User: How can a small binder grip a surface where greasy side chains, charged groups and the backbone of a strand lie side by side? The target is muconolactone Delta-isomerase from the Terrabacteria group, and the binder is an 86-residue minibinder.

Target sequence: MEFLVRTENLLPPDTPDETREQLRTGERERARQLREAGILKRLWRVPGRNATVGLYEADDPAALHDALASLPMWKWMDVSVETLATHPQEK

Starting binder: SKAAARRELRRILLAQRSVDVAFDPRPGSDRGKALFTLLLSIAADIAEEETDESLPPVTFTFHALRPGQKLPPLQQRIRRLVDEIV

Predicted complex (target, then binder):
């Protein structure tokens, strides 16, 4: 199943610089692992916002949840999810 | 009943199409996963069943409940229905 996922990162602005950098490093590594696993298909940055758009492929919503919740910044994210269906022109 | 709660959730999702959902971020809470999984499963069923391309998709925005945040009545209703099912 494919999902269009929009995130906005709301990490508190008073987060210590060391903690912020550790979270960013962990986030990049986990995203790389998700790409290698074929779960994170495409990822876009939204210029001017601390936000992303991602195309995810997972077997079911539980697998999508586990992928997203494994991101170090998950608990500070607003996450919008849209379920996608195959377009008739792709069949 | 669980079946009645699932039917009511489906009705709410069909009526609203775009739903904000808060979850409890506390460590050790499984409520966030259950909430996410259940709502997206219902939305996926709706997406597979609907053939009318003029209808907007069902979408969710999931966010951690913040200290002092007051839930709107609809979000309170959704959380109670999810609790009835899980």
């Amino acid at each position: 199943m494919e999902f269009l996922v929009r995130t906005e990162n709301l990490l508190p602005p008073d987060t210590p610089d060391e903690t912020r950098e550790q979270l960013r490093t962990g986030e990049r590594e986990r995203a790389r692992q998700l790409r290698e696993a074929g779960i994170l298909k495409r990822l876009w940055r939204v210029p001017g916002r601390n936000a992303t758009v991602g195309l995810y492929e997972a077997d079911d919503p539980a697998a999508l949840h586990d992928a997203l919740a494994s991101l170090p910044m998950w608990k500070w994210m607003d996450v919008s999810v849209e379920t996608l269906a195959t377009h008739p022109q792709e069949k | 009943s669980k079946a009645a709660a699932r039917r009511e959730l489906r009705r709410i999702l069909l009526a609203q199409r775009s739903v904000d959902v808060a979850f409890d971020p506390r460590p050790g809470s499984d409520r966030g996963k259950a909430l996410f999984t259940l709502l997206l499963s219902i939305a996926a069923d709706i997406a597979e069943e609907e053939t009318d391309e003029s209808l907007p998709p069902v979408t969710f925005t999931f966010h951690a409940l913040r200290p002092g945040q007051k839930l709107p009545p609809l979000q309170q209703r959704i959380r109670r229905l999810v609790d009835e099912i899980v």

Expert: It has to cover nonpolar surface while finding partners for the polar groups it takes out of water. The structures here are computed, and every statement about binding is a prediction from a modelled interface, not a measurement. Each candidate is made from, and compared with, the current lead, the best design so far.

User: What do K33L, E53I and H63F do to the starting binder?

Expert: Binder Lys33, in the second helix, touches target Ala62 and His65 and forms a salt bridge with Asp66. Binder loop residue Glu53 grazes target His87 and Pro88, and His63, in the binder's second strand, rests on target Asp78. Predicted binding is reduced. Leu33 keeps its packing but cannot pair with the acid, Ile53 has no lasting contact, and Phe63 only brushes target Met77 and Asp78. Poorer partners for the two aspartates may explain it.

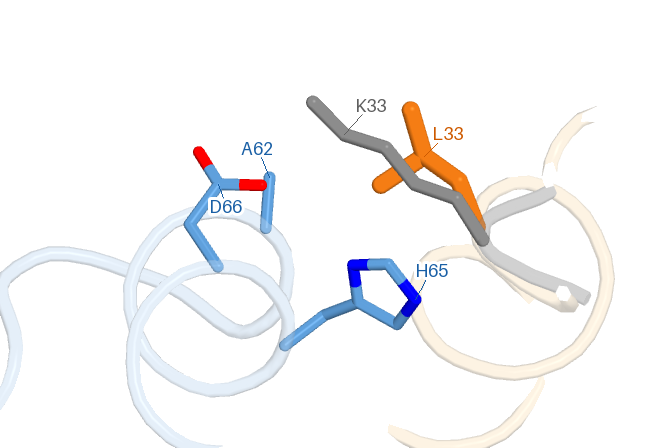
K33L is shown near target Ala62, His65 and Asp66, with the old side chain gray, the new one orange and target residues blue. Dashes in these pictures mark polar contacts in a single prediction; the text counts only contacts that most of the models share.

User: What about G32K with F36R?

Expert: In the same binder helix, Gly32 skims target His65, while Phe36 nestles against target Leu64, His65, Leu68 and Val81. The modelled interaction gets far weaker. No reliable bound arrangement emerges, so the new contacts are unknown, though a charge in that largely nonpolar patch is a plausible cause.

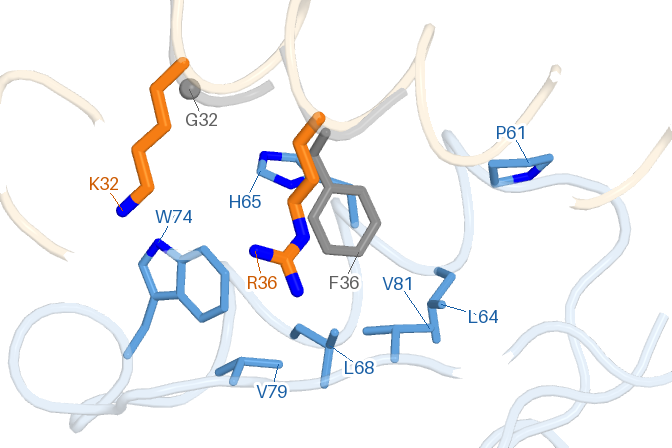
F36R and G32K are shown with target residues including Leu64, His65, Leu68 and Val81.

User: And K33R with T37V?

Expert: Binder Lys33 pairs with target Asp66 and touches His65 and Ala62, and binder Thr37, a helical turn along, also meets that alanine. Predicted binding is much stronger, and this becomes the current lead. Arg33 keeps the salt bridge and the His65 contact, and Val37 stays on Ala62. Replacing a hydroxyl with a methyl may suit that nonpolar neighbor, but neither change is tested alone.

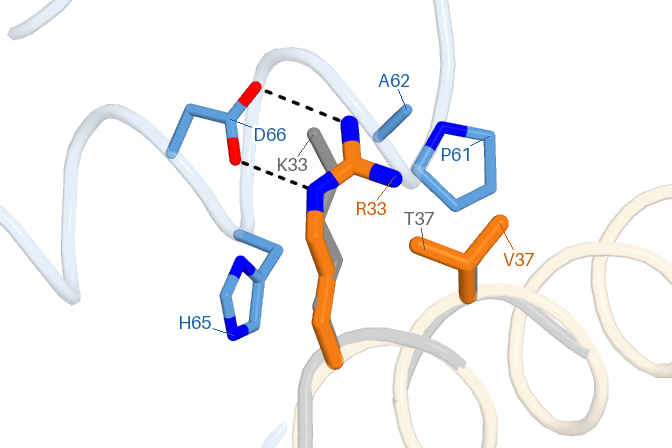
K33R and T37V are shown with target Pro61, Ala62, His65 and Asp66.

User: How do L40A and S41N fare?

Expert: Further along the binder helix, Leu40 lies against target Pro61 and Val81, and Ser41 just reaches that proline. Predicted binding is essentially unchanged, so the lead stays. Ala40 loses Val81, while Asn41 settles against Pro61. Other contacts shift, with binder Phe60 replacing Phe62 on target Val81 and binder Ala44 meeting target Thr83, which may compensate.

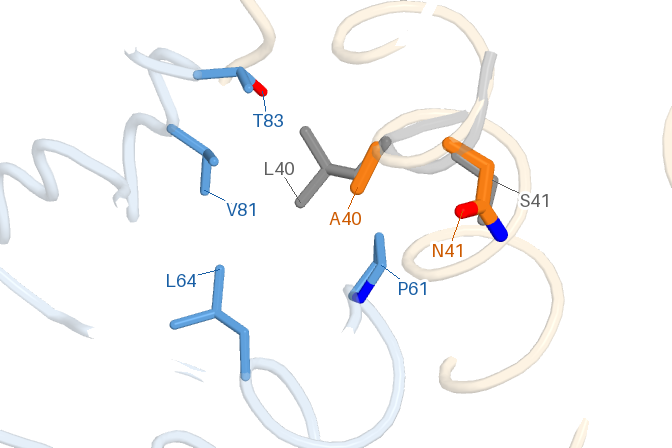
L40A and S41N are shown with target Pro61, Leu64, Val81 and Thr83.

User: What happens with R33A and R66E?

Expert: Both binder arginines form salt bridges, Arg33 with target Asp66 and loop residue Arg66 with target Asp78. This candidate is expected to be a much weaker binder. Both bridges vanish, Glu66 finds no stable partner, and binder Phe23 leaves target Trp74. Lost charge pairing probably contributes.

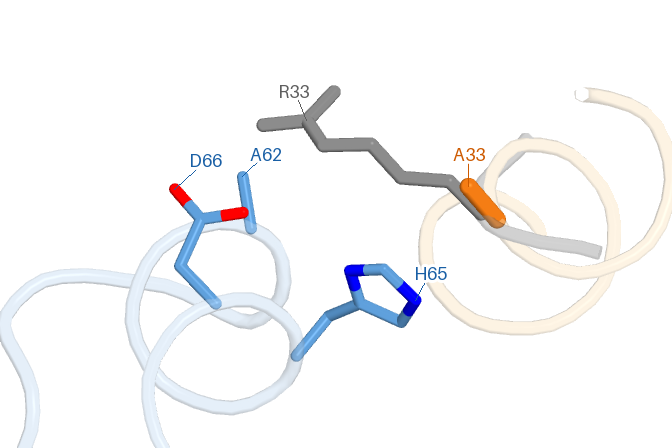
R33A is shown with target Ala62, His65 and Asp66.

User: And F23L, R33F and F60I together?

Expert: Phe23, in the binder's first strand, touches target Trp74. Binder Arg33 bridges to target Asp66, and Phe60, in the second strand, shares a backbone hydrogen bond with target Val81. Predicted binding is about the same, and the changes are not kept. Leu23 still meets Trp74, and Ile60 retains the backbone bond. Phe33 trades the bridge for packing on target Ala62 alongside His65. New hydrogen bonds, from binder Ala43 to target Thr83 and binder His63 to target Asp78, may offset that loss.

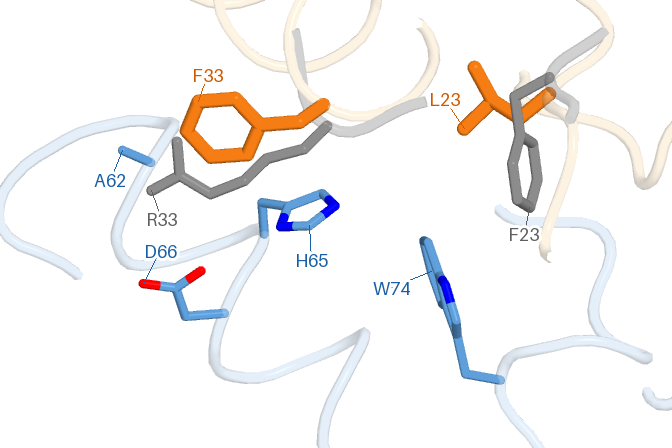
R33F and F23L are shown with target Ala62, His65, Asp66 and Trp74.

User: What about R33Q with F62V?

Expert: Binder Arg33 holds target His65 and Asp66. Phe62, in the binder's second strand, bonds to the backbone of target Val79 and leans on Val81. Predicted binding is greatly reduced. Gln33 keeps only His65 and Val62 only the backbone bond, suggesting a combined cost in charge pairing and nonpolar packing.

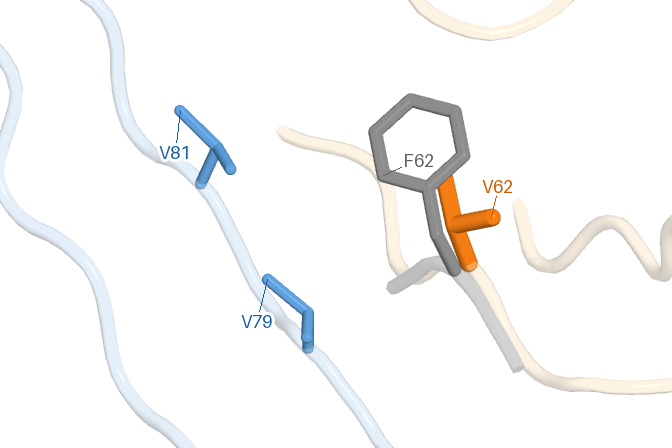
F62V is shown with target Val79 and Val81.

User: How do L40S, E53N and T61L compare?

Expert: Binder Leu40 covers target Pro61 and Val81. Binder Glu53 only grazes target His87 and Pro88, as binder strand residue Thr61 does target Val79 and Ser80. The modelled interaction gets weaker. Ser40 loses Val81 and Asn53 has no steady partner, although Leu61 spreads over target Asp78, Val79 and Ser80. Since the earlier Ala40 candidate holds level, serine's polarity or the other changes seem likelier causes than lost bulk.

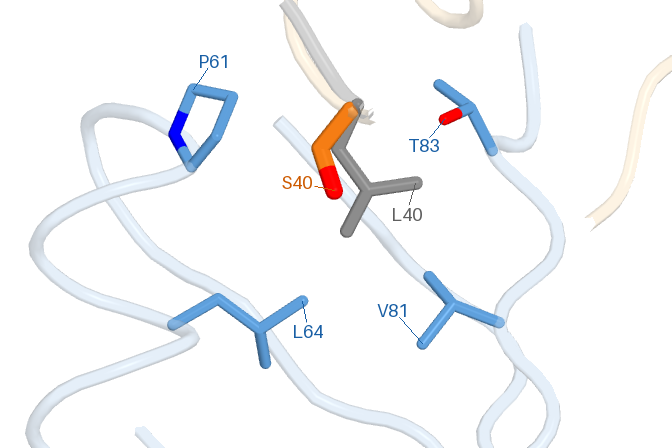
L40S is shown with target Pro61, Leu64, Val81 and Thr83.

User: And R33Y with E53I?

Expert: Binder Arg33 engages target His65 and Asp66, while binder Glu53 sits at the fringe of the interface. Predicted binding is far weaker. Tyr33 lies on target Ala62 and His65 without a salt bridge, and Ile53 skims target His87. The missing bridge may matter, but the Phe33 candidate lacks it too and holds level, so it is not a full explanation.

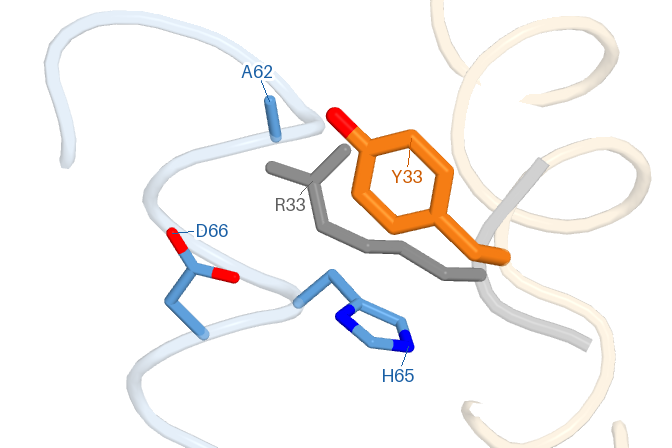
R33Y is shown with target Ala62, His65 and Asp66.

User: What do P25K, T59V and F60V do?

Expert: Binder loop residue Pro25 scarcely reaches target Lys75. On the binder's second strand, Thr59 brushes target Ser80, Val81 and Glu82, and Phe60 bonds to the Val81 backbone. Predicted binding is greatly improved, and all three changes enter the current lead. Lys25 lies along target Trp74 and Lys75 and hydrogen-bonds to the Met77 backbone. Val59 presses on Glu82, Val60 keeps the backbone bond, and binder Thr61 and Ala47 engage target Ser80 and Thr83, respectively. Lysine's long reach and terminal amine plausibly help, though the credit belongs to the set.

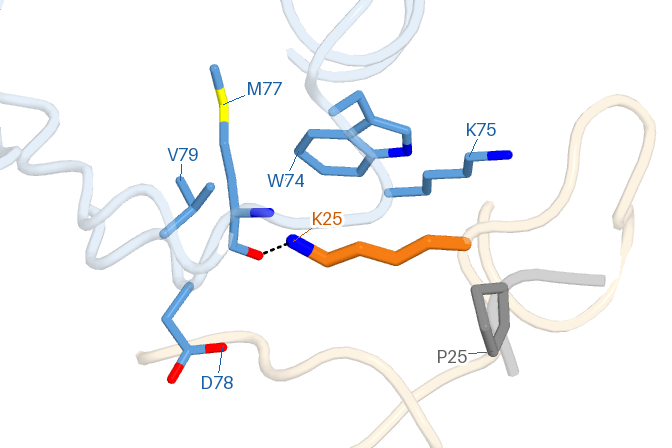
P25K is shown with target residues including Trp74, Lys75 and Met77.

User: What about P57H, V59Y and H63R?

Expert: Binder Pro57, in a loop, and Val59 both rest on target Glu82, and binder His63 hydrogen-bonds to target Asp78. This is expected to be a weaker binder. Yet His57 and Tyr59 both hydrogen-bond to Glu82, and Arg63 forms a salt bridge with Asp78. The contacts do not explain the decline, though polar pairs do not always repay the cost of shedding water.

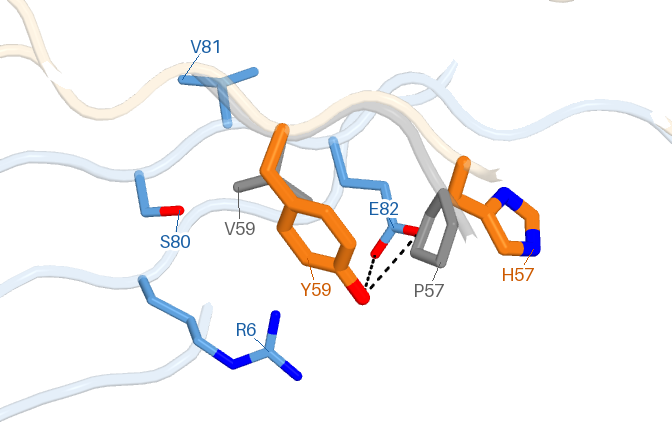
V59Y and P57H are shown with target Arg6, Ser80, Val81 and Glu82.

User: And R33K with H63R?

Expert: Binder Arg33 pairs with target Asp66, and binder His63 with target Asp78. The modelled interaction holds roughly steady, and the lead is retained. Lys33 and Arg63 each form a salt bridge with the same acid as before, so either positive side chain seems workable at binder position 33.

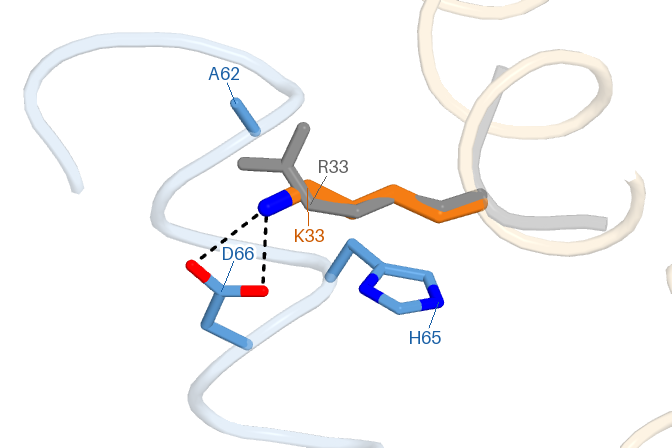
R33K is shown with target Ala62, His65 and Asp66.

User: How does F23Y with F62V fare?

Expert: Binder Phe23 touches target Trp74, while binder Phe62 has its backbone on target Val79 and its ring on Val81. Predicted binding is weaker. Tyr23 adds a hydrogen bond to target His65, but Val62 again loses Val81, and binder Ala47 leaves target Thr83. Valine may be too short to replace the ring.

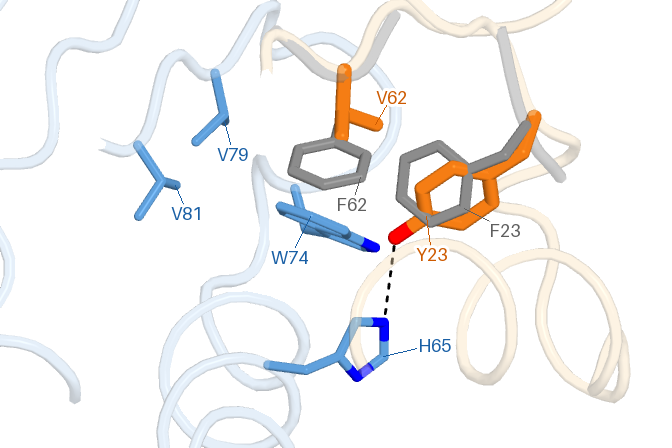
F62V and F23Y are shown with target His65, Trp74, Val79 and Val81.

User: What if F23Y comes with F62R?

Expert: The same two binder phenylalanines start on target Trp74 and Val81. Predicted binding is reduced. Arg62 gives up Val81 and hydrogen-bonds to the backbones of target Trp74 and Met77, while Tyr23 hardly reaches Trp74. Binder Lys25 loses its contacts, suggesting that the arginine competes for its place.

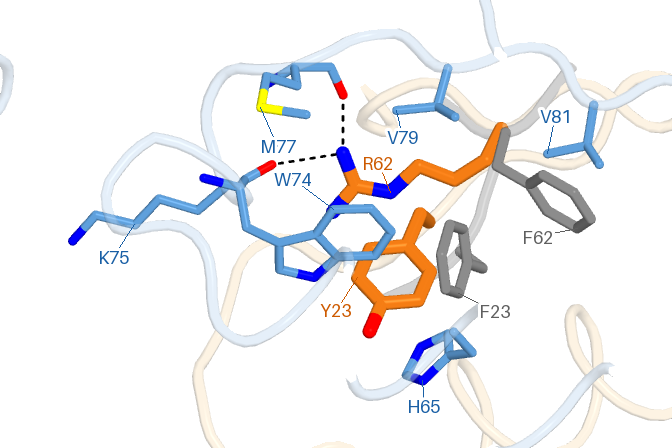
F62R and F23Y are shown with target residues including Trp74, Met77 and Val81.

User: And F36Y with F62H?

Expert: Binder Phe36 sits among target Leu64, His65, Leu68, Trp74 and Val81, sharing that valine with binder Phe62. The modelled interaction gets much weaker. Tyr36 retains only His65 and Val81, and His62 shifts its packing to target Trp74 and Val79. Both new rings are more polar, which probably suits this greasy patch poorly.

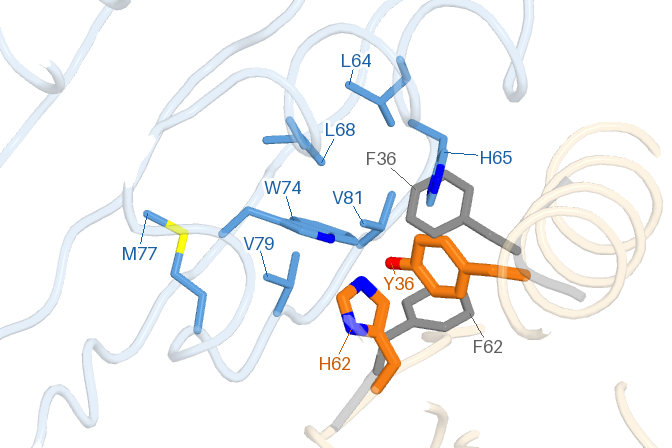
F36Y and F62H are shown with target residues including Leu64, Leu68, Trp74 and Val81.

User: What do F23L and A64P do?

Expert: Binder Phe23 rests on target Trp74, and Ala64, in the binder's second strand, lightly touches target Lys75, Met77 and Asp78. This candidate is expected to be a stronger binder and becomes the current lead. Leu23 keeps Trp74, while Pro64 fits against target Lys75, Trp76, Met77 and Asp78. Proline's ring may fill space and steady the backbone, although its effect is not isolated.

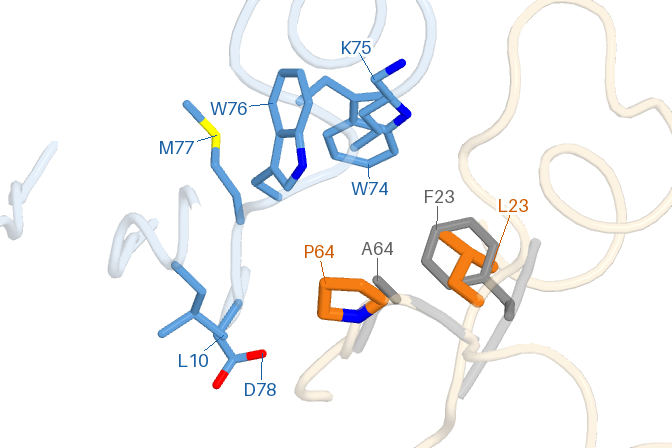
A64P and F23L are shown with target residues including Trp74, Lys75, Trp76, Met77 and Asp78.

User: What about K25N, F36Y and A43I?

Expert: Binder Lys25 engages target Trp74, Lys75 and Met77, and binder Phe36 covers target Leu64, His65, Leu68 and Trp74. Binder helix residue Ala43 grazes target Thr83. Predicted binding is sharply reduced. Asn25 bonds to the Trp74 and Lys75 backbones and Ile43 engages Thr83, but Tyr36 loses both leucines, and binder Phe62 leaves target Val81. The added hydroxyl is again a suspect.

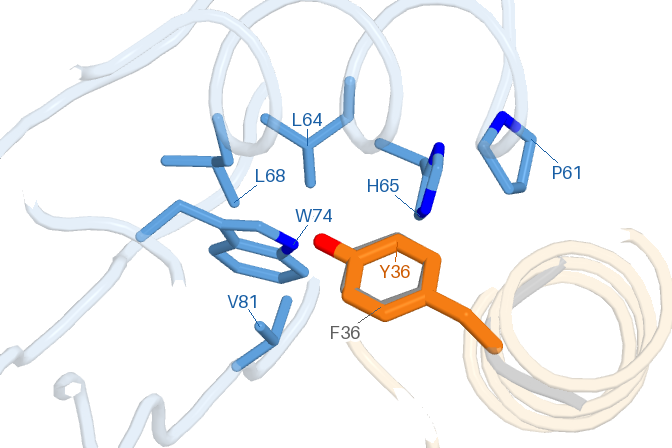
F36Y is shown with target residues including Leu64, His65, Leu68 and Trp74.

User: And K25Y with R33Y?

Expert: Binder Lys25 reaches past target Trp74 and Lys75 to the Met77 backbone, and binder Arg33 holds target His65 and Asp66. The result is far weaker predicted binding. Tyr25 keeps only Trp74 and Tyr33 only His65, while binder His63 and Pro64 loosen their hold on target Asp78. The rings apparently cannot make up for the lost polar links.

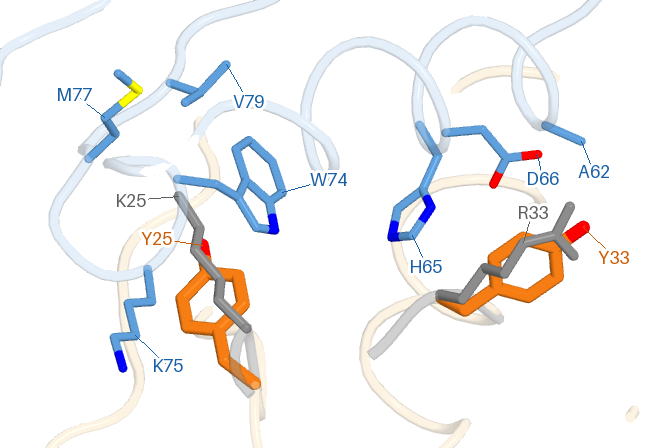
K25Y and R33Y are shown with target residues including His65, Asp66, Trp74 and Met77.

User: How do V37A and S41A compare?

Expert: Binder Val37 sits on target Ala62, and binder Ser41 skims target Pro61. Predicted binding is about unchanged, so the lead stands. Ala37 touches both target residues, Ala41 remains marginal, and binder Pro64 slips off target Asp78. A small nonpolar side chain seems sufficient at binder position 37.

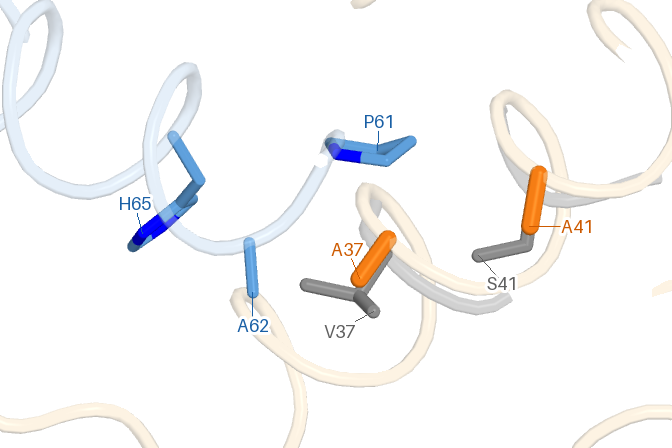
V37A and S41A are shown with target Pro61, Ala62 and His65.

User: Which design ranks highest overall?

Expert: The one carrying F23L, P25K, K33R, T37V, T59V, F60V and A64P, which is expected to be a much stronger binder than the starting design and has a confidently modelled interface.

Its sequence: SKAAARRELRRILLAQRSVDVALDKRPGSDRGRALFVLLLSIAADIAEEETDESLPPVVVTFHPLRPGQKLPPLQQRIRRLVDEIV

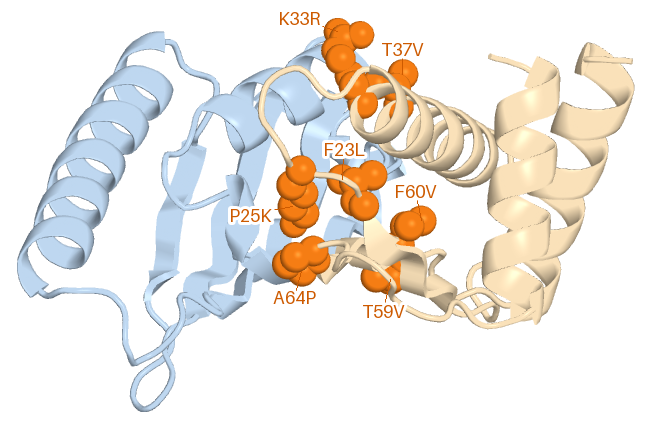
The whole final complex is shown with the target pale blue, the binder pale orange and side chains that differ from the start as orange spheres.

User: So what does this target want from a binder?

Expert: The predictions favor a strand paired with the target's strand, beside a helix that covers the nonpolar patch. Binder positions 60 and 62 make backbone bonds to target Val81 and Val79. Valine suffices at 60, but phenylalanine is favored at 62, against target Val81, and at 36, against target Leu64 and Leu68. Nonpolar side chains at binder positions 23, 37 and 40 suit target Trp74, Ala62 and Pro61, respectively.

Around that core, the predictions favor binder Lys25 reaching the target Met77 backbone, binder Pro64 beside target Trp76, and arginine or lysine at binder position 33 facing target Asp66. Binder Thr61 and His63 supply hydrogen bonds to target Ser80 and Asp78.

Because the changes come in groups, these preferences are inferences. The predictions argue against more polar side chains at binder positions 36 and 62, shrinking 62, removing the charge at 33 without compensating contacts, and assuming that extra hydrogen bonds to target Glu82 will help.